Mutational analysis of a minibinder against an ASCH domain-containing protein

The starting design is a helical minibinder of 94 residues that lays its second helix across the target, an ASCH domain-containing protein, with its first helix at the edge of the site. All structures are computed, and every effect on binding is a prediction drawn from them rather than a measurement.

Target sequence: MDHVAIMNKKFGDLIAKILSGEKKIESRWSKNKIAPWNRVKRGDRIYFKDSGGPVIAVAEIEKVRQFEKKDFDKARELFSVPDAWTKGKNYCVLMWLKNPKKIRSFKINKFGFGSVAAWLRTGDIEKIKVD

Starting design: MIIDIDKVIDFFEELFEKVMKGFYEAGVDVNDDEEEMAMDLETLDFELNEAYEEGEDEDDEEKVLKKLLKIIKDYIKEFLKKVKKLIKKLLKKQ

Predicted complex (target, then binder):
Amino acid sequence: MDHVAIMNKKFGDLIAKILSGEKKIESRWSKNKIAPWNRVKRGDRIYFKDSGGPVIAVAEIEKVRQFEKKDFDKARELFSVPDAWTKGKNYCVLMWLKNPKKIRSFKINKFGFGSVAAWLRTGDIEKIKVD
Amino acid sequence: MIIDIDKVIDFFEELFEKVMKGFYEAGVDVNDDEEEMAMDLETLDFELNEAYEEGEDEDDEEKVLKKLLKIIKDYIKEFLKKVKKLIKKLLKKQ
């Protein structure tokens, strides 16, 4: 299963940190049960892009842990984020990354995904590639 | 009274979705703009919660409220700037 993770540039160059190995865990915190909650497993691939830019990297999911709000203290022991980031959130997905690789860039077609979607469950990345 | 951040975010999320749907149905290519605007909303959520937490020990509720309203005002300014960009795309399409 292929996924696209859209990264917020205002929080730094997180894709560079993934490629260097500094960032070993991708986290997603949400109010509602939206992707990647219950939508990712070991062996899935994540393609990374910054908002408004092309996909430039890929990594494989090595491990997944999911936490509901009552267990966020445990999640923060594994992946530290500012307290403000978790306010108003009820669900957390932690995804351990392996084999991050820089790849030839490509754009994607997001047709059929929601406007606020920062995680796209694509199935096969080749079906949504443009360029 | 302190601002209900969850209600503020829900309001702007709903507004954002409706606006994007309108441009999409009008045939405007919203792909990149929609991604940036979604990230602006994520940033708003974080900044409001950060400012609220920093202000929890503040005795002057008006000071905290002014900070929160400034963050919201700055988001609205950016949102409208991007809507103007989409309007320009719509007019070029015609």

Near the beginning of helix 2, binder Glu35 forms salt bridges with target Lys49 and Lys110. In the middle, binder Met39, Glu42 and Thr43 hydrogen-bond to target Asn8. Farther along, binder Phe46 rests on a hydrophobic patch of target Phe11, Pro82, Ala84 and Trp85. Each round mutates the parent, meaning the best design so far. Residues below belong to the binder unless marked as the target's.

Round 1. With E13Y and L41Y built in, the target is predicted to find the binder a far looser partner. In the parent, Glu13 lies against target Val116, which Leu41 only grazes. The variant has no reliable placement, perhaps because a bulky ring cannot be accommodated, though either mutation could be responsible.

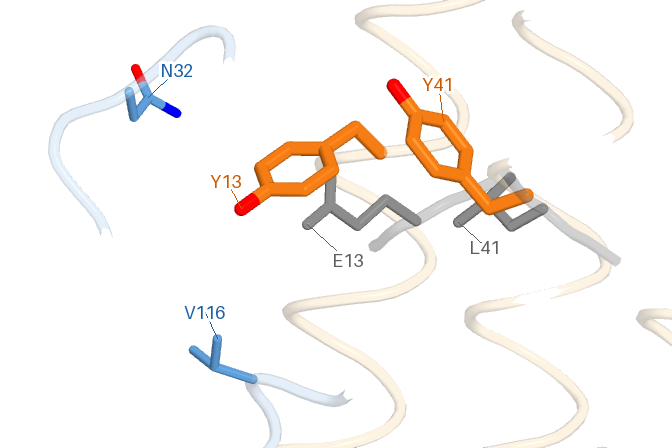
E13Y and L41Y near target Asn32 and Val116, with old side chains gray, new ones orange and target residues blue. The close-ups each come from a single predicted structure, whose polar contacts are dashed; a bond that most other predictions lack is treated as absent in the text.

Round 2. If E35A and D40Q were made, binding would probably be severely compromised. Alanine cannot reproduce the salt bridges from Glu35 to target Lys49 and Lys110, and glutamine lacks the charge that pairs Asp40 with target Lys10. No dependable complex emerges, suggesting that this lysine-rich surface needs acidic partners.

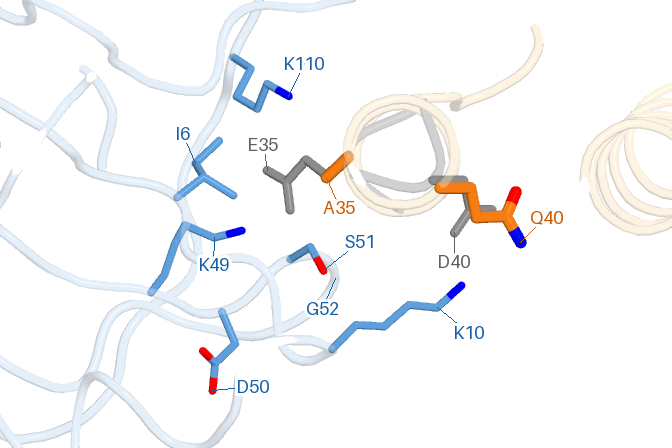
E35A and D40Q overlaid on the parent's pose, with target Lys10, Lys49 and Lys110.

Round 3. E35Q with M39H yields a binder expected to grip far less firmly than the parent. Glutamine keeps the shape of Glu35 without its charge, while histidine replaces a flexible chain lying against target Ile6, Asn8 and Ser51. The variant's position is uncertain, and either change could explain the loss.

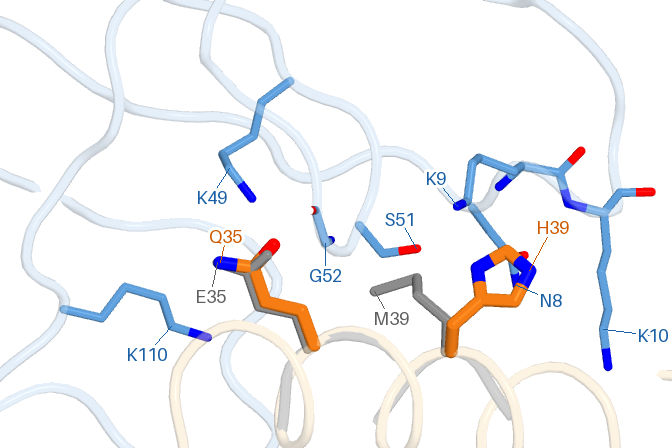
E35Q and M39H overlaid on the parent's pose, with target Asn8, Lys49, Ser51 and Lys110.

Round 4. In the N31Q and D45N variant, predicted recognition of the target is better. Asn31 hydrogen-bonds to the backbone of target Ile108, and the longer Gln31 also reaches that of target Lys110. Asn45 trades a salt bridge with target Lys89 for a hydrogen bond to the backbone of target Lys87. The added backbone bonding may outweigh the lost charge pair and some lost helix 1 packing. This variant becomes the parent.

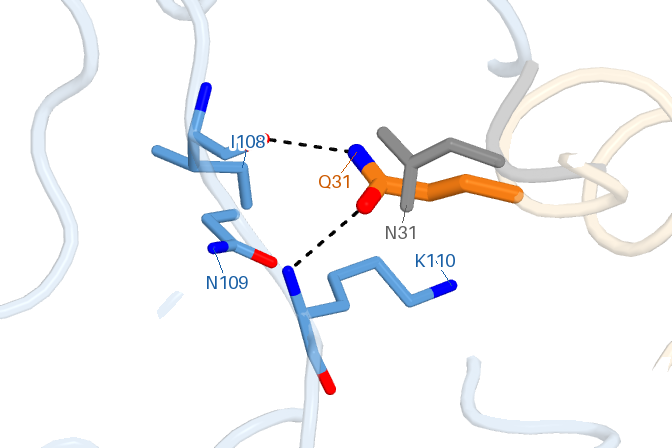
N31Q with target Ile108, Asn109 and Lys110.

Round 5. For modelled binding, E35K with F46S is very harmful. Lys35 brings a positive charge to a site flanked by target Lys49 and Lys110, and serine removes the ring covering the hydrophobic patch. Both are plausible causes, but the complex is too uncertain to show new contacts.

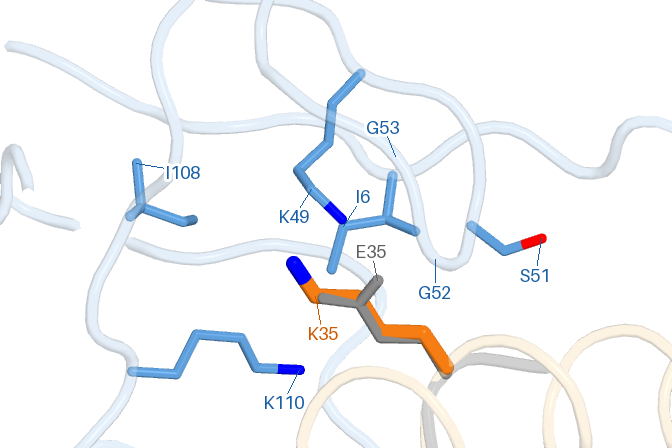
E35K overlaid on the parent's pose, with target Lys49, Gly52 and Lys110.

Round 6. Engineering in E34K and T43S is predicted to give the target a much looser partner. In the parent, Glu34 only brushes target Ser115 and Val116, while Thr43 bonds to target Asn8 and leans on target Lys10. The variant cannot be placed with confidence. Charge reversal near a basic surface, or loss of the threonine methyl, may be to blame.

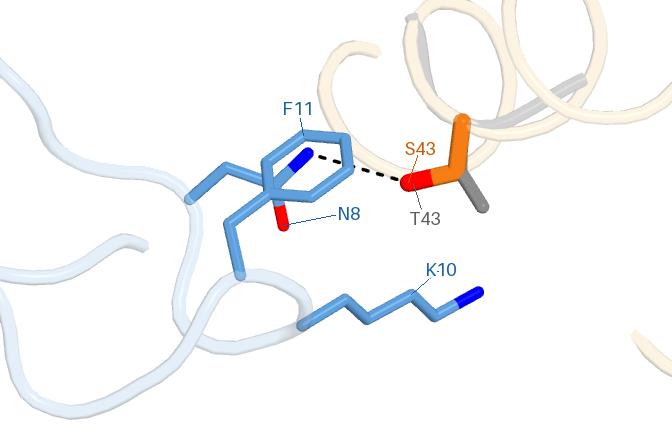
T43S with target Asn8, Lys10 and Phe11.

Round 7. With N45E and E53L, binding is expected to improve. Glu53 sits close to the like charge of target Asp83. Leucine gives up a hydrogen bond to the backbone of target Ala84 but fits against target Asp83, Ala84 and Lys87 without that repulsion, a likely source of the gain. Glu45 loses the backbone bond of Asn45 and only skims target Lys87 and Lys89, while Asn49 gains a bond to the backbone of target Ala84. Both mutations are carried forward, their separate effects unknown.

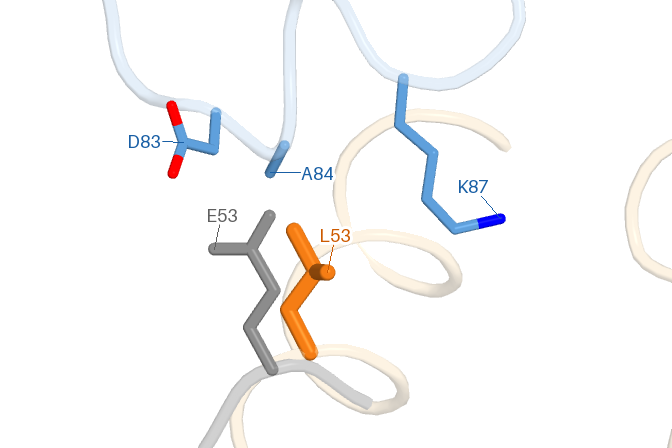
E53L with target Asp83, Ala84 and Lys87.

Round 8. E17H with Q31V yields a binder computed to hold the target less firmly. His17 gains contact with target Val116. Val31 still touches target Lys110 but has no amide to bond with the backbone of target Ile108 and Lys110, which probably costs more than the histidine adds.

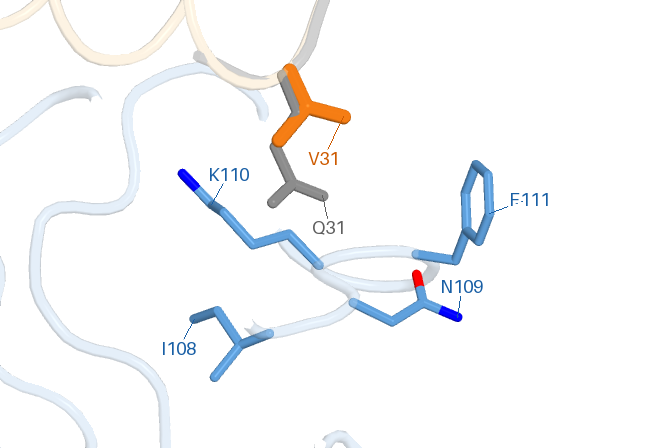
Q31V with target Ile108, Asn109, Lys110 and Phe111.

Round 9. In the E13G and A38K variant, predicted recognition is poorer. Glu13 lightly touches target Val116, Ala38 grazes target Ser115 and Val116, and neither replacement keeps a lasting contact. Such marginal contacts do not explain the decline.

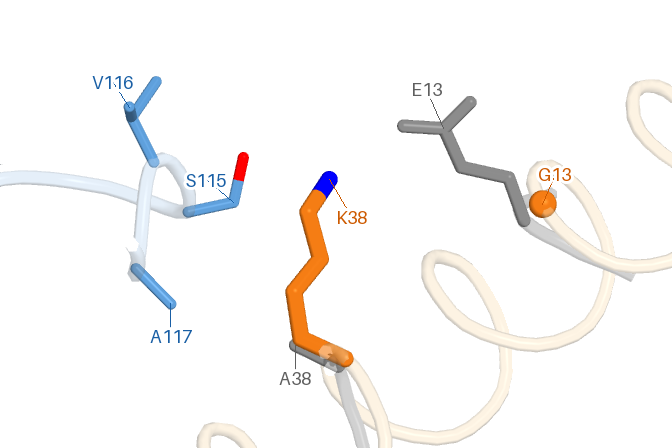
A38K and E13G with target Ser115, Val116 and Ala117.

Round 10. For computed binding, D32G with T43V is strongly detrimental. Glycine loses the contact of Asp32 with target Gly52. Valine, similar in shape to threonine, lies against target Lys10 and Phe11 but lacks the hydroxyl that bonds to target Asn8. That bond may matter, although glycine could also loosen the helix.

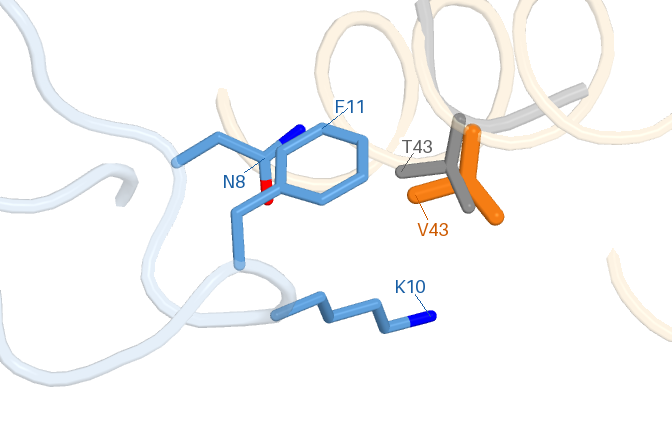
T43V with target Asn8, Lys10 and Phe11.

Round 11. If E78K and K93M are introduced, the target is expected to find an essentially unchanged partner. Both positions lie on helix 3 and make no persistent target contact before or after, consistent with their lack of effect. The parent is retained.

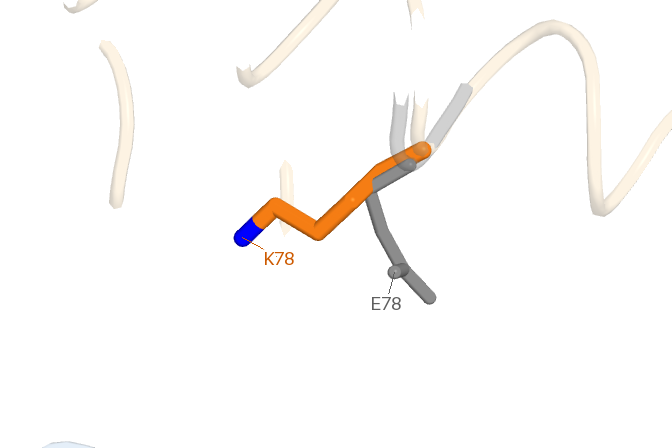
E78K, with no target residue close enough to draw.

Round 12. If E13Y and E36K were made, predicted binding would be about the same. Tyr13 makes no stable contact, while Lys36 keeps the contact of Glu36 with target Ser51 and adds target Gly52. Gains and losses elsewhere may cancel, and the parent stays. Tolerance of Tyr13 here points to L41Y as the likelier problem in round 1.

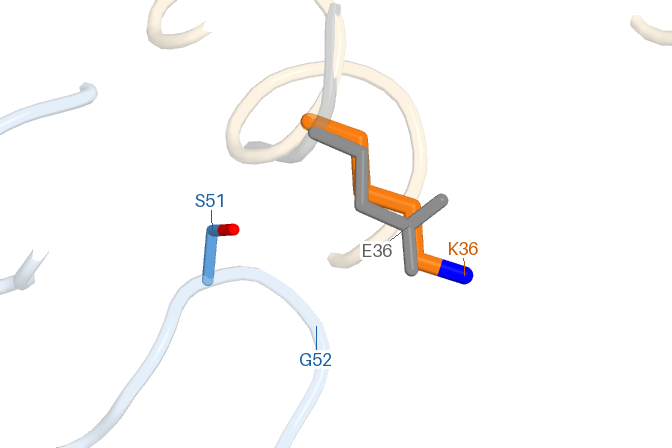
E36K with target Ser51 and Gly52.

Round 13. E35Y with E36F yields a binder predicted to grip far more weakly. Aromatic rings replace the acids beside target Ser51, leaving no charge at position 35 for target Lys49 and Lys110. No trustworthy pose results, as with each earlier replacement of Glu35, though none of those was made alone.

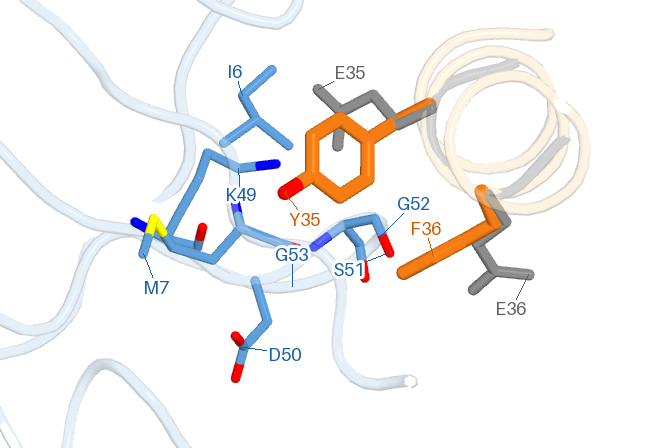
E35Y and E36F overlaid on the parent's pose, with target Ile6, Lys49, Ser51 and Gly52.

Round 14. In the F16L and E36D variant, modelled recognition is better. The shorter Asp36 adds a hydrogen bond to target Ser51, which Glu36 merely rests against. Leu16 makes less contact than phenylalanine with target Ser115 and Val116, and Glu34 gains a salt bridge to target Lys110. The serine bond is a plausible contributor, although neither mutation is isolated. Both pass into the parent.

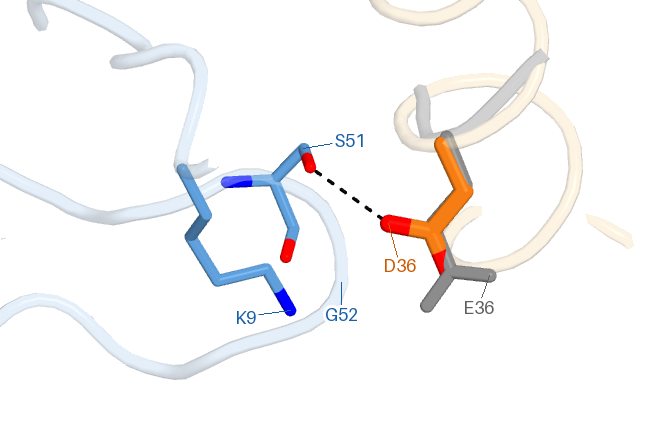
E36D with target Lys9, Ser51 and Gly52.

Round 15. For predicted binding, M20Y with N49E is highly damaging. Tyr20 loses the faint contact of Met20 with target Ser115. Glu49 stays against target Ala84 and Lys87 but loses the bonds Asn49 makes to their backbone, perhaps because a carboxylate cannot donate hydrogen bonds. A salt bridge that Glu45 makes with target Lys89 in this parent also disappears.

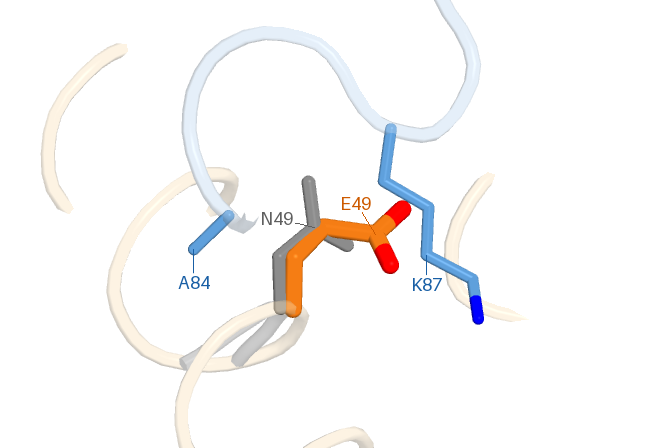
N49E with target Ala84 and Lys87.

Round 16. With E17G and D36N, the target is predicted to find about as tight a partner as before. Position 17 stays marginal beside target Ser115, and Asn36 preserves the hydrogen bond to target Ser51. The charge at position 36 therefore seems dispensable, as does the bridge from Glu34 to target Lys110, which is lost. Neither mutation is kept.

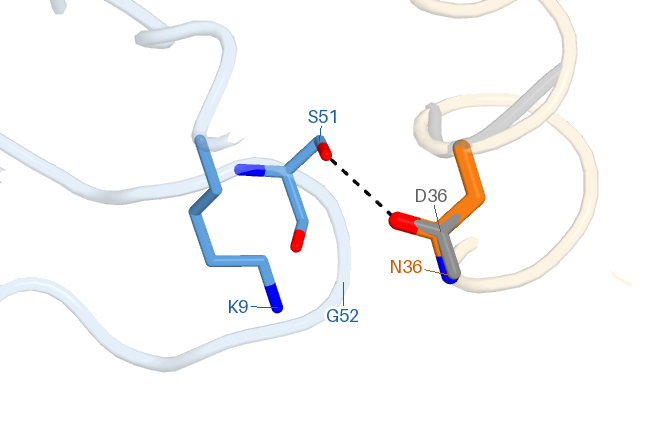
D36N with target Lys9, Ser51 and Gly52.

Round 17. Were F46N and L53V made, binding would be expected to suffer greatly. Of the hydrophobic patch, Asn46 reaches only target Phe11. Val53 withdraws from target Asp83 and Ala84 and scarcely meets target Lys87. Together the smaller side chains probably leave this end of the interface poorly filled.

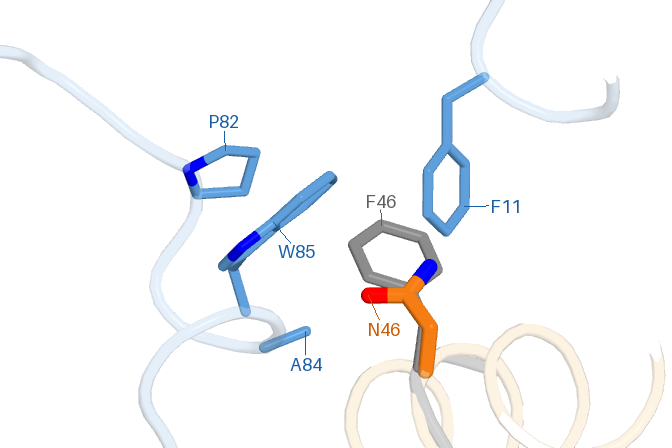
F46N with target Phe11, Pro82, Ala84 and Trp85.

Round 18. E17D with F46L yields a binder modelled to grip less firmly. Asp17 gains a hydrogen bond to target Ser115. Leu46 retains target Phe11, Ala84 and Trp85 but misses target Pro82, and Glu42 parts from target Trp85. Leucine appears to be only a partial substitute for the broad aromatic ring.

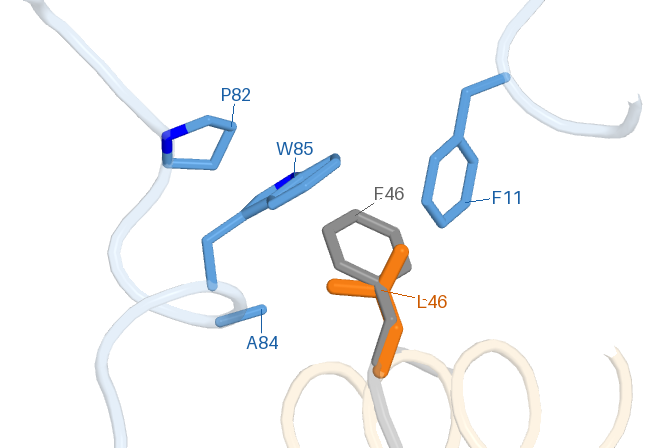
F46L with target Phe11, Pro82, Ala84 and Trp85.

Round 19. In the D32L and E42T variant, predicted recognition is far poorer. Leu32 still meets target Gly52, but the short Thr42 loses both the hydrogen bond to target Asn8 and the contact with target Trp85. Lost reach is a likely cause, although removing acids near a basic surface may also contribute.

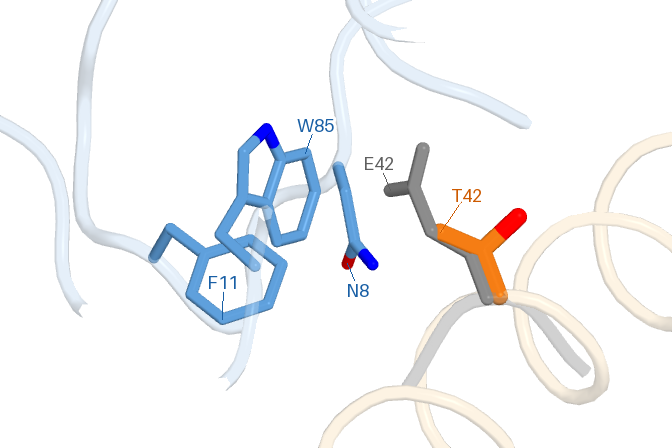
E42T with target Asn8, Phe11 and Trp85.

The best design overall is the parent from round 14, which differs from the start by F16L, N31Q, E36D, D45E and E53L. It is predicted to bind far better than the starting design, and its interface is modelled with confidence.

Final design: MIIDIDKVIDFFEELLEKVMKGFYEAGVDVQDDEEDMAMDLETLEFELNEAYLEGEDEDDEEKVLKKLLKIIKDYIKEFLKKVKKLIKKLLKKQ

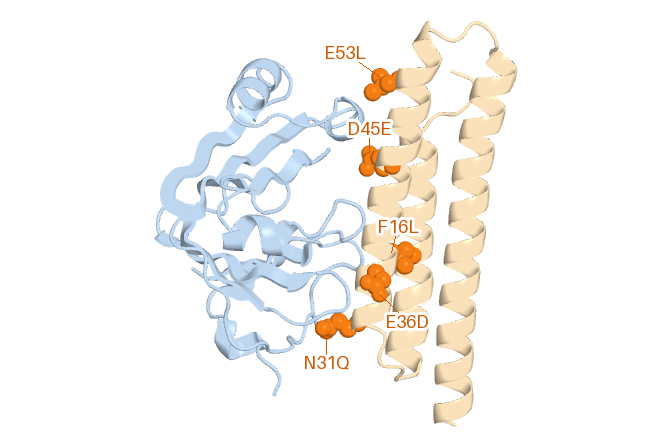
The final complex, with the target pale blue, the binder pale orange and side chains that differ from the start as orange spheres.

The predictions favor an interface carried by helix 2, although paired mutations make each position's role an inference. At one end, they favor a long amide at position 31 for the backbone of target Ile108 and Lys110, glutamate at 35 for target Lys49 and Lys110, and a short hydrogen-bonding residue, aspartate or asparagine, at 36 for target Ser51. In the middle, Glu42 and Thr43 supply the reach and polar groups that suit target Asn8. At the other end, they favor phenylalanine at 46 on the hydrophobic patch, asparagine at 49 for the backbone of target Ala84 and Lys87, and uncharged leucine at 53 beside target Asp83.

The predictions argue against replacing Glu35, removing the hydrogen-bonding groups at 31, 42, 43 or 49, shrinking Phe46 or Leu53, placing an acid beside target Asp83, and probably adding bulk at 38 or 41. Helix 1 appears secondary, and the tested positions on helix 3 make little predicted difference.